# Substitutions in a minibinder against a DUF1023 domain-containing protein

The starting design is a 75-residue minibinder that lays one strand alongside a strand of its target, a DUF1023 domain-containing protein from Galactobacter caseinivorans, with a helix on either side. All structures and binding effects here are model predictions, not experimental findings.

Target sequence: MDGFMDGFRAARGGDAPERVNVLAHSYGSTTAAEGLWATRYRVNSFVNYGSVGFTLDQPVTAINADQIFRTKGELDLVANAGLGAGGQSRKDPQDLGAIDFSATDEGGLRGVDGHSAHLEGGVGYLTPGSTSLSHIIEIIKRGRP

Starting binder: MDPNVKPSIAIIVVDKSPENLERARRLFEGVSPLILVLTVNSGDERGDTPEARRRGSEELRRIIAAVFENWPPRR

Structure prediction before any mutation:
Amino acid sequence: MDGFMDGFRAARGGDAPERVNVLAHSYGSTTAAEGLWATRYRVNSFVNYGSVGFTLDQPVTAINADQIFRTKGELDLVANAGLGAGGQSRKDPQDLGAIDFSATDEGGLRGVDGHSAHLEGGVGYLTPGSTSLSHIIEIIKRGRP
Amino acid sequence: MDPNVKPSIAIIVVDKSPENLERARRLFEGVSPLILVLTVNSGDERGDTPEARRRGSEELRRIIAAVFENWPPRR
């Protein structure tokens, strides 16, 4: 709980938020979807990068987020396997209406090399200078990729 | 300062570790206040089990409730 309280204390040093965002990678996205289904509060953005899909025993409209975003690199074979070959009934967030954003090369920004959020010697979804991180930051700041 | 930049909180769902906590803070420093949500590792080689999902989703639900109840977003 200390990390949570440190983040909360930092937030209290500024204006009250207008937006609340949830960011989730890989299997964390499956967990987050279930948490956002179960909460009574509605967040502004639910951002999924390298998601292995959602296991939905409930209607997709029960996810408490105004907008759902997703990105997946072309080389992210783990995310692809999670959607189909993992033996679980999972749905790609894009098939549920999530807004796609790029994880490929854009101008001076680098596309992801695979499935990882962080990749030593390469490009993960959250690597400084990556396309995906740039869009995630824009979603946090402005509500659009 | 761009007038379209909104005060925001980011809650990031990651596996619990000191490294992940520090990395997330560094990545989002100066972008928005960050509230870190820690989920337990699943213990499954595929990285997911029903028990790990239940634990993580309950933790995320508690964190979201704490945010809205202690620092509600402006309307």

Binder Ile9, Ile11 and Val13 form backbone hydrogen bonds along target Arg19 to Leu23. The binder's first helix meets a hydrophobic patch around target Leu133, and its second runs from target Glu34 to Tyr41. Each step alters the parent sequence, the best binder so far.

## Step 1: p.Val5Tyr/p.Arg74Asn

Val5 rests against target Lys141, and Arg74 forms a salt bridge with target Glu18. Under these substitutions, predicted binding is essentially unaffected, and the parent stays. Tyr5 only grazes the lysine and Asn74 has no stable partner, suggesting that these terminal contacts contribute little.

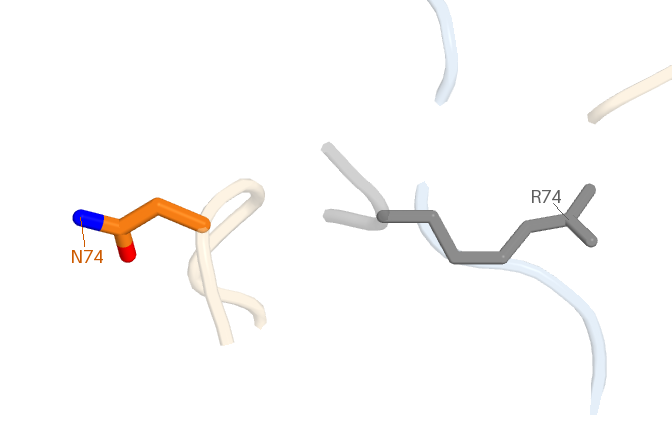
Position of p.Arg74Asn, old side chain gray and new orange, with no target residue (blue in other close-ups) near enough to draw. In every panel, a dashed line is a polar contact in that particular model; the text goes by what most predictions agree on, which may be fewer bonds.

## Step 2: p.Ser32Leu/p.Ser57Thr

Ser32 has no lasting target contact, while Ser57 touches target Glu34. With this pair, computed binding comes out weaker, and neither is kept. Leu32 reaches target Ile140 and Lys141, and Thr57 hydrogen-bonds to the target Thr31 backbone. These gains do not explain the decline, though a branched side chain may fit poorly between the helices.

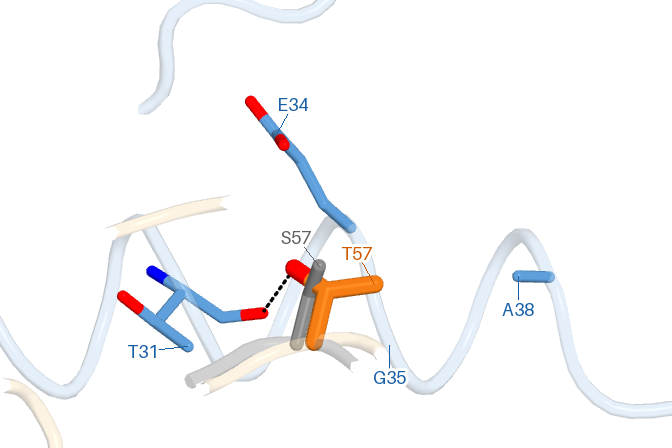
p.Ser57Thr beside target Thr31, Glu34, Gly35 and Ala38.

## Step 3: p.Leu27Ser/p.Pro73Met

Leu27 contacts target Leu126, Pro128 and Leu133, and Pro73 touches target Glu18. For this binder, the pair is predicted to be binding-neutral and is set aside. Met73 loses contact, but Ser27 still meets both leucines and hydrogen-bonds to the Leu126 backbone, perhaps offsetting its smaller hydrophobic surface.

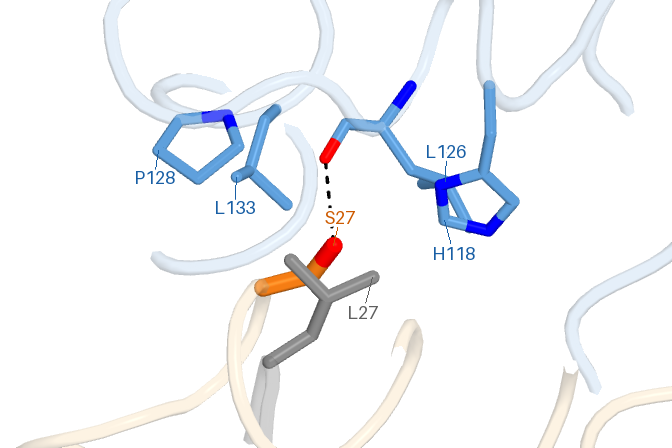
p.Leu27Ser with target Leu126, Pro128 and Leu133.

## Step 4: p.Val13Trp/p.Ile64Leu

Val13, on the strand, faces target Ala24 and Gly28; Ile64, in the second helix, meets target Tyr41. Under these substitutions, modelled binding is worse, so the parent stands. Trp13 additionally reaches target Thr31 and Leu64 target Thr39, while binder Asp48 loses its salt bridge to target Arg90. The indole may be too bulky, although either substitution could be responsible.

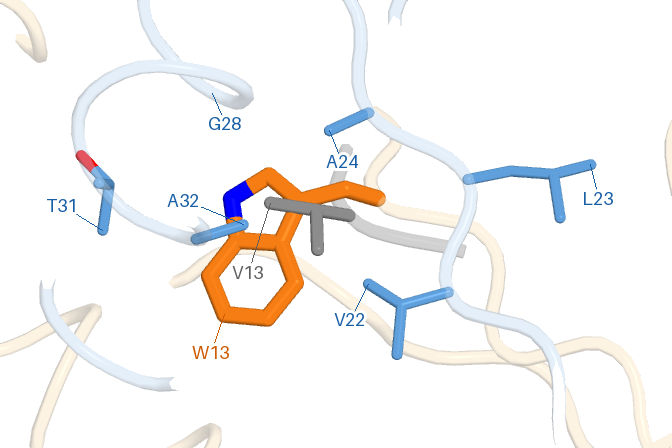
p.Val13Trp near target Ala24, Gly28 and Thr31.

## Step 5: p.Val13Leu

Besides touching target Ala24 and Gly28, Val13 pairs with the target Leu23 backbone. With leucine here, predicted binding comes out stronger, and this becomes the parent sequence. Leu13 preserves the pairing, but its side chain now meets target Thr31 and Ala32. It probably fills the space against that helix better than valine, without tryptophan's bulk.

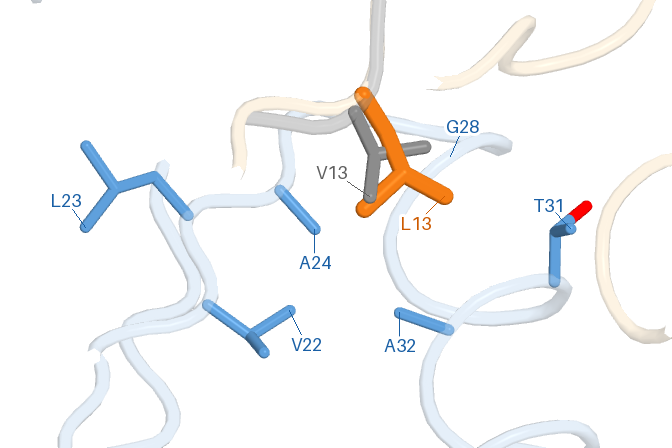
p.Val13Leu among target Leu23, Ala24, Gly28, Thr31 and Ala32.

## Step 6: p.Ile11Ala/p.Val31Phe

Ile11 lies against target Val22, and Val31 against target Ile137, Ile140 and Lys141. For this binder, the pair greatly hinders predicted binding and is discarded. Ala11 keeps its backbone hydrogen bonds but loses Val22, while Phe31 retains only Ile137. Poorer hydrophobic packing on both sides of the strand is the likely cause, with each substitution's share unknown.

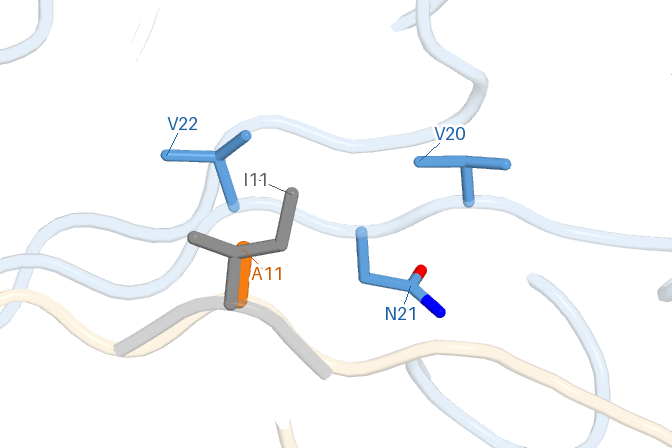
p.Ile11Ala opposite target Val20, Asn21 and Val22.

## Step 7: p.Arg23Glu

Arg23, in the first helix, leans on target His118. Under p.Arg23Glu, computed binding is about unchanged, and the parent remains. Glu23 hydrogen-bonds to the histidine, and the binder shifts, gaining backbone bonds through Ser8 while losing target contacts at Asp2, Val5 and Lys6. These changes may cancel out.

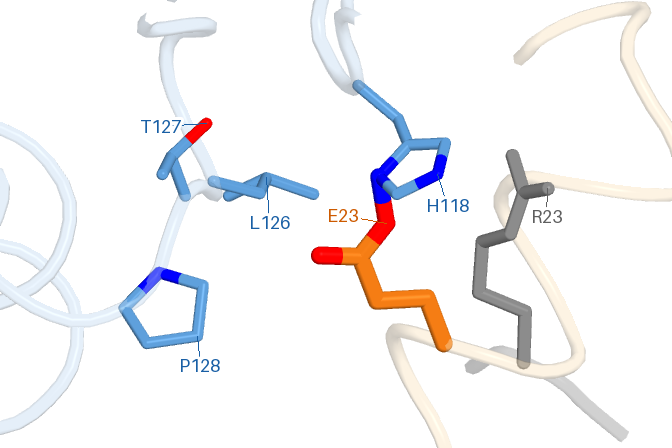
p.Arg23Glu next to target His118 and Leu126.

## Step 8: p.Arg61Gln/p.Glu69Arg

Arg61 lies over target Gly35, Ala38 and Thr39, and Glu69 hydrogen-bonds to target Tyr41. With this pair, modelled binding comes out stronger, and both substitutions join Leu13 in the parent sequence. Gln61 keeps the same neighbors, while Arg69 scarcely reaches Tyr41.

The larger change is a slide of the binder strand by one residue: Ser8, Ala10, Ile12 and Val14 now supply the backbone pairing, and N-terminal contacts are lost. This register may contribute, but a similar shift brought no predicted gain in step 7, and neither substitution can be credited alone.

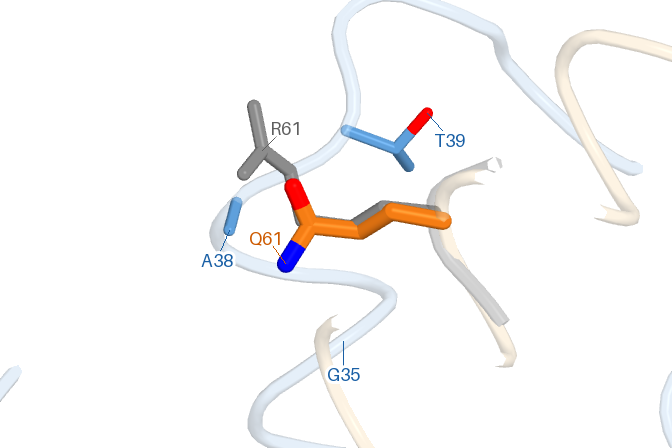
p.Arg61Gln over target Gly35, Ala38 and Thr39.

## Step 9: p.Arg23Met/p.Phe28Leu

Arg23 touches target His118, while Phe28 sits among target Leu23, Leu126, Leu133, Ile136 and Ile140. For this binder, the pair is computed to be binding-neutral and is not adopted. Met23 keeps the histidine contact, and Leu28 only brushes the patch. Binder Leu27 gains target Pro128, but the contacts do not fully explain this tolerance.

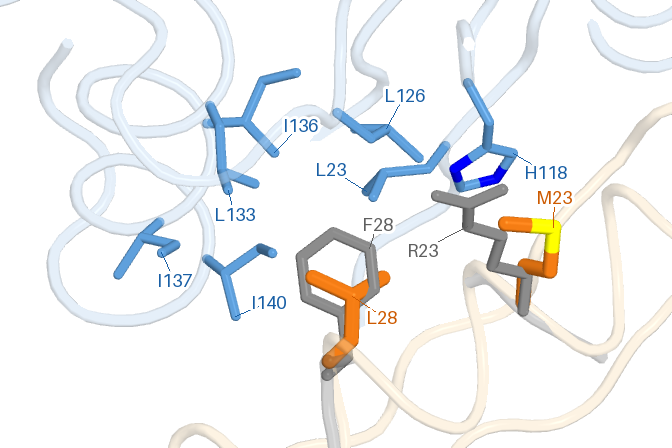
p.Arg23Met/p.Phe28Leu with target Leu23, His118, Leu133 and Ile140.

## Step 10: p.Ser57Arg

Ser57 touches target Glu34 and now hydrogen-bonds to the target Gly35 backbone. Under p.Ser57Arg, predicted binding is worse, so serine stays. Arg57 forms a salt bridge with Glu34, but the Gly35 bond disappears and the binder slips back toward its earlier pose, losing the pairing at Ser8 and Ala10. Together with step 2, this suggests a preference for a small side chain.

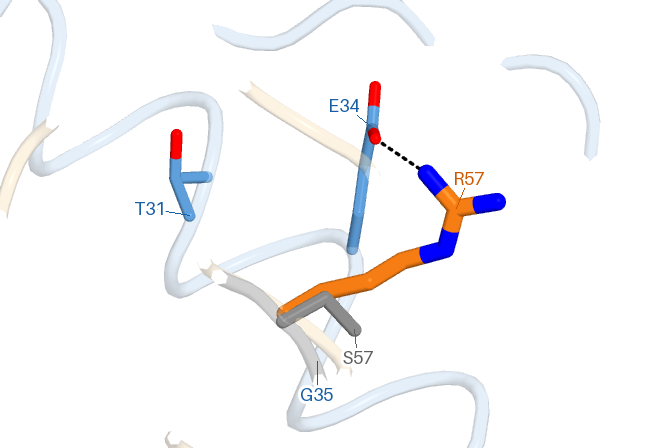
p.Ser57Arg facing target Thr31, Glu34 and Gly35.

## Step 11: p.Arg69Leu

Arg69 makes only glancing contact with target Tyr41. With leucine, modelled binding comes out about equal to the parent's, and arginine is retained. Leu69 sits more fully against the ring, so neither this extra contact nor the positive charge appears decisive.

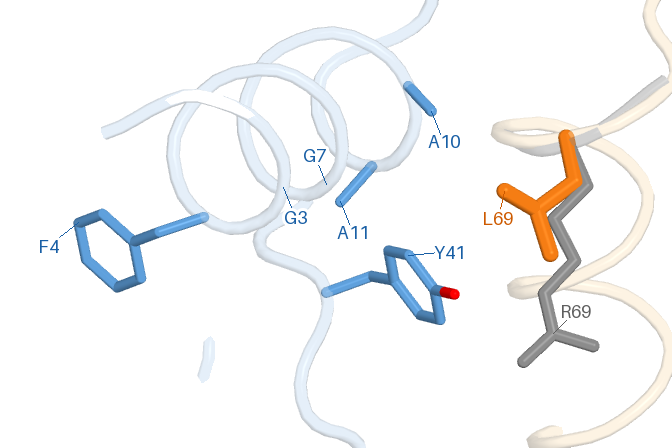
p.Arg69Leu near target Phe4 and Tyr41.

## Step 12: p.Ile12Leu/p.Asn20Gln

Ile12 pairs with target Asn21 and Leu23 and touches target Val22; the Asn20 backbone hydrogen-bonds to target His118. For this binder, the pair is expected to be binding-neutral, leaving the parent in place. Leu12 reproduces the isoleucine's contacts, as suits a similarly sized hydrophobe. Gln20 still touches His118 without the hydrogen bond, which seems dispensable.

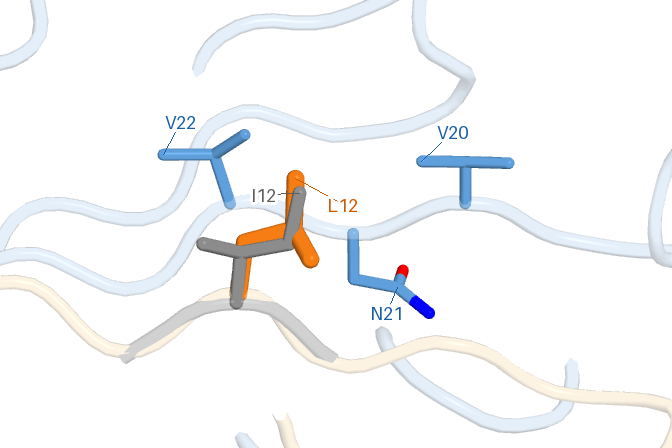
p.Ile12Leu alongside target Val20, Asn21 and Val22.

## Step 13: p.Ile11Val/p.Gln61Ile

Ile11 now faces target Leu23 and Ile140, and Gln61 covers target Gly35, Ala38 and Thr39. Under these substitutions, predicted binding is largely unaffected, and neither is kept. Val11 holds both contacts, whereas Ile61 loses Ala38 and binder Ser57 loses its hydrogen bond to Gly35. Glutamine's amide therefore seems inessential.

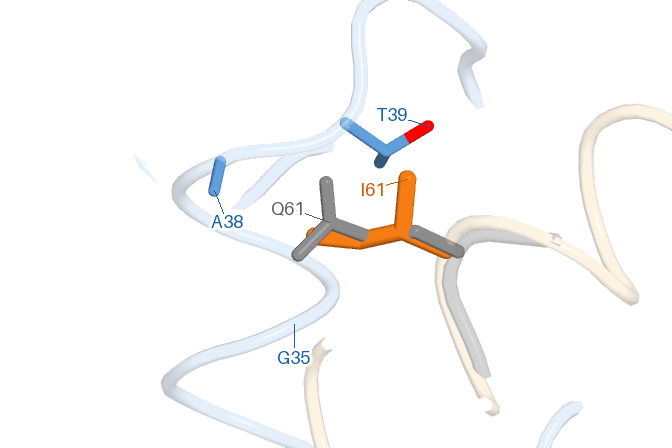
p.Gln61Ile against target Gly35, Ala38 and Thr39.

## Step 14: p.Asp48Arg/p.Ala65Leu

Asp48, in a loop, touches target Tyr27 and forms a salt bridge with target Arg90; Ala65 meets target Tyr41. With this pair, computed binding roughly matches that of the parent, which stays. Both tyrosine contacts persist, and the Arg48 backbone hydrogen-bonds to Tyr27. The lost salt bridge is apparently minor or compensated.

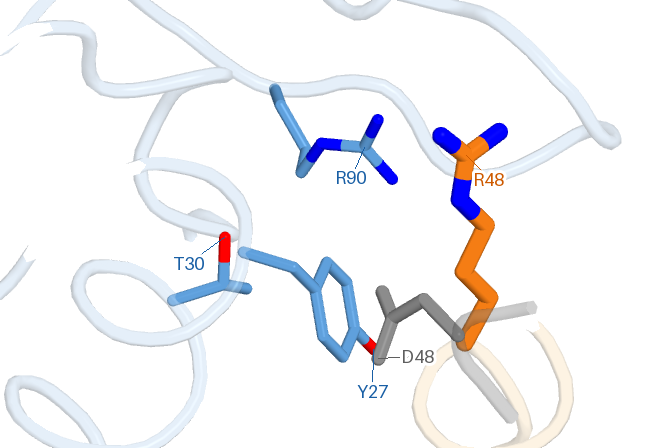
p.Asp48Arg with target Tyr27, Thr30 and Arg90.

## Step 15: p.Val14Arg/p.Arg23Gln

Val14 pairs with target Leu23 and His25 and nestles against target Ala24, Gly28 and Ala32; Arg23 touches target His118. For this binder, the pair hinders predicted binding and is dropped. Gln23 keeps its contact, but Arg14 trades all of valine's for a hydrogen bond to His118, and the binder shifts back. Since position 23 tolerates other substitutions, the likelier cause is a long, charged side chain at a tight nonpolar site.

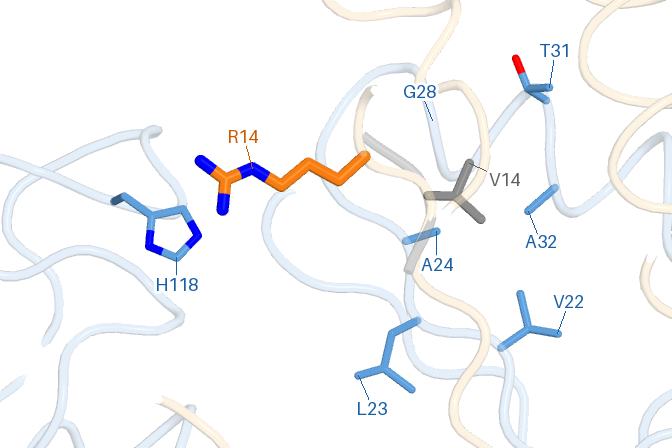
p.Val14Arg with target Ala24, Gly28, Ala32 and His118.

## Step 16: p.Leu27Ile/p.Phe68Leu

Leu27 contacts target Leu126 and Leu133, and Phe68 spans target Val20 and Tyr41. Under these substitutions, modelled binding is about the same, and the parent is retained. Ile27 keeps both partners. Leu68 loses Val20, but binder Ile64 gains target Val43, possibly compensating.

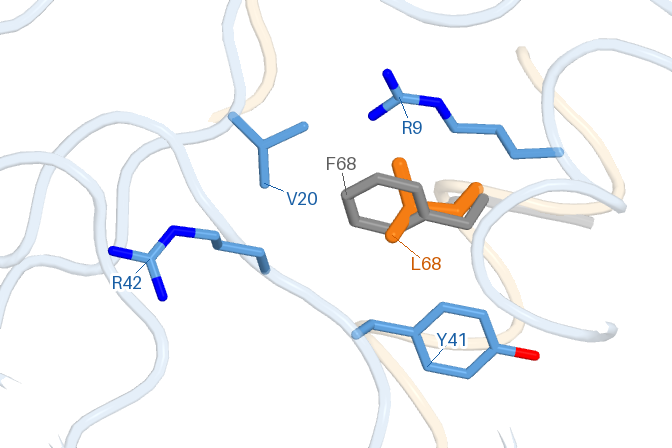
p.Phe68Leu near target Val20 and Tyr41.

## The best design and what the target favors

The best design carries p.Val13Leu/p.Arg61Gln/p.Glu69Arg. Its interface is modelled with confidence, and its predicted binding is far better than the starting design's.

Final binder: MDPNVKPSIAIILVDKSPENLERARRLFEGVSPLILVLTVNSGDERGDTPEARRRGSEELQRIIAAVFRNWPPRR

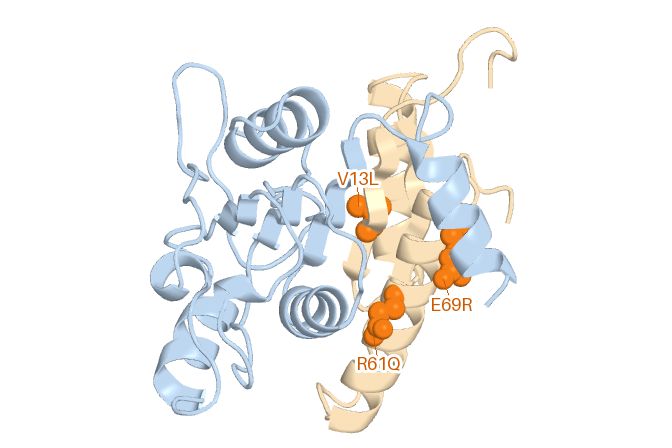
The final complex, target pale blue and binder pale orange, with side chains that differ from the start as orange spheres.

The predictions favor a binder strand paired along target Glu18 to His25, here through positions 8, 10, 12 and 14. Medium-sized aliphatic side chains suit the residues facing target Val22 and the Ala24, Gly28 and Ala32 surface, whichever register places them there. Binder positions 11, 13, 28 and 31 supply hydrophobic cover from target Leu23 to Ile137 and Ile140. In the second helix, a small serine at 57 is favored beside target Glu34 and Gly35, while nonpolar residues at 64 and 68 meet target Tyr41.

Binder positions 23, 27, 48, 61 and 69 appear permissive, and extra polar contacts do not reliably improve predicted binding. The predictions argue against arginine at 57 and, less certainly because they come from paired substitutions, against tryptophan or arginine facing target Gly28, alanine facing target Val22 and phenylalanine at binder position 31.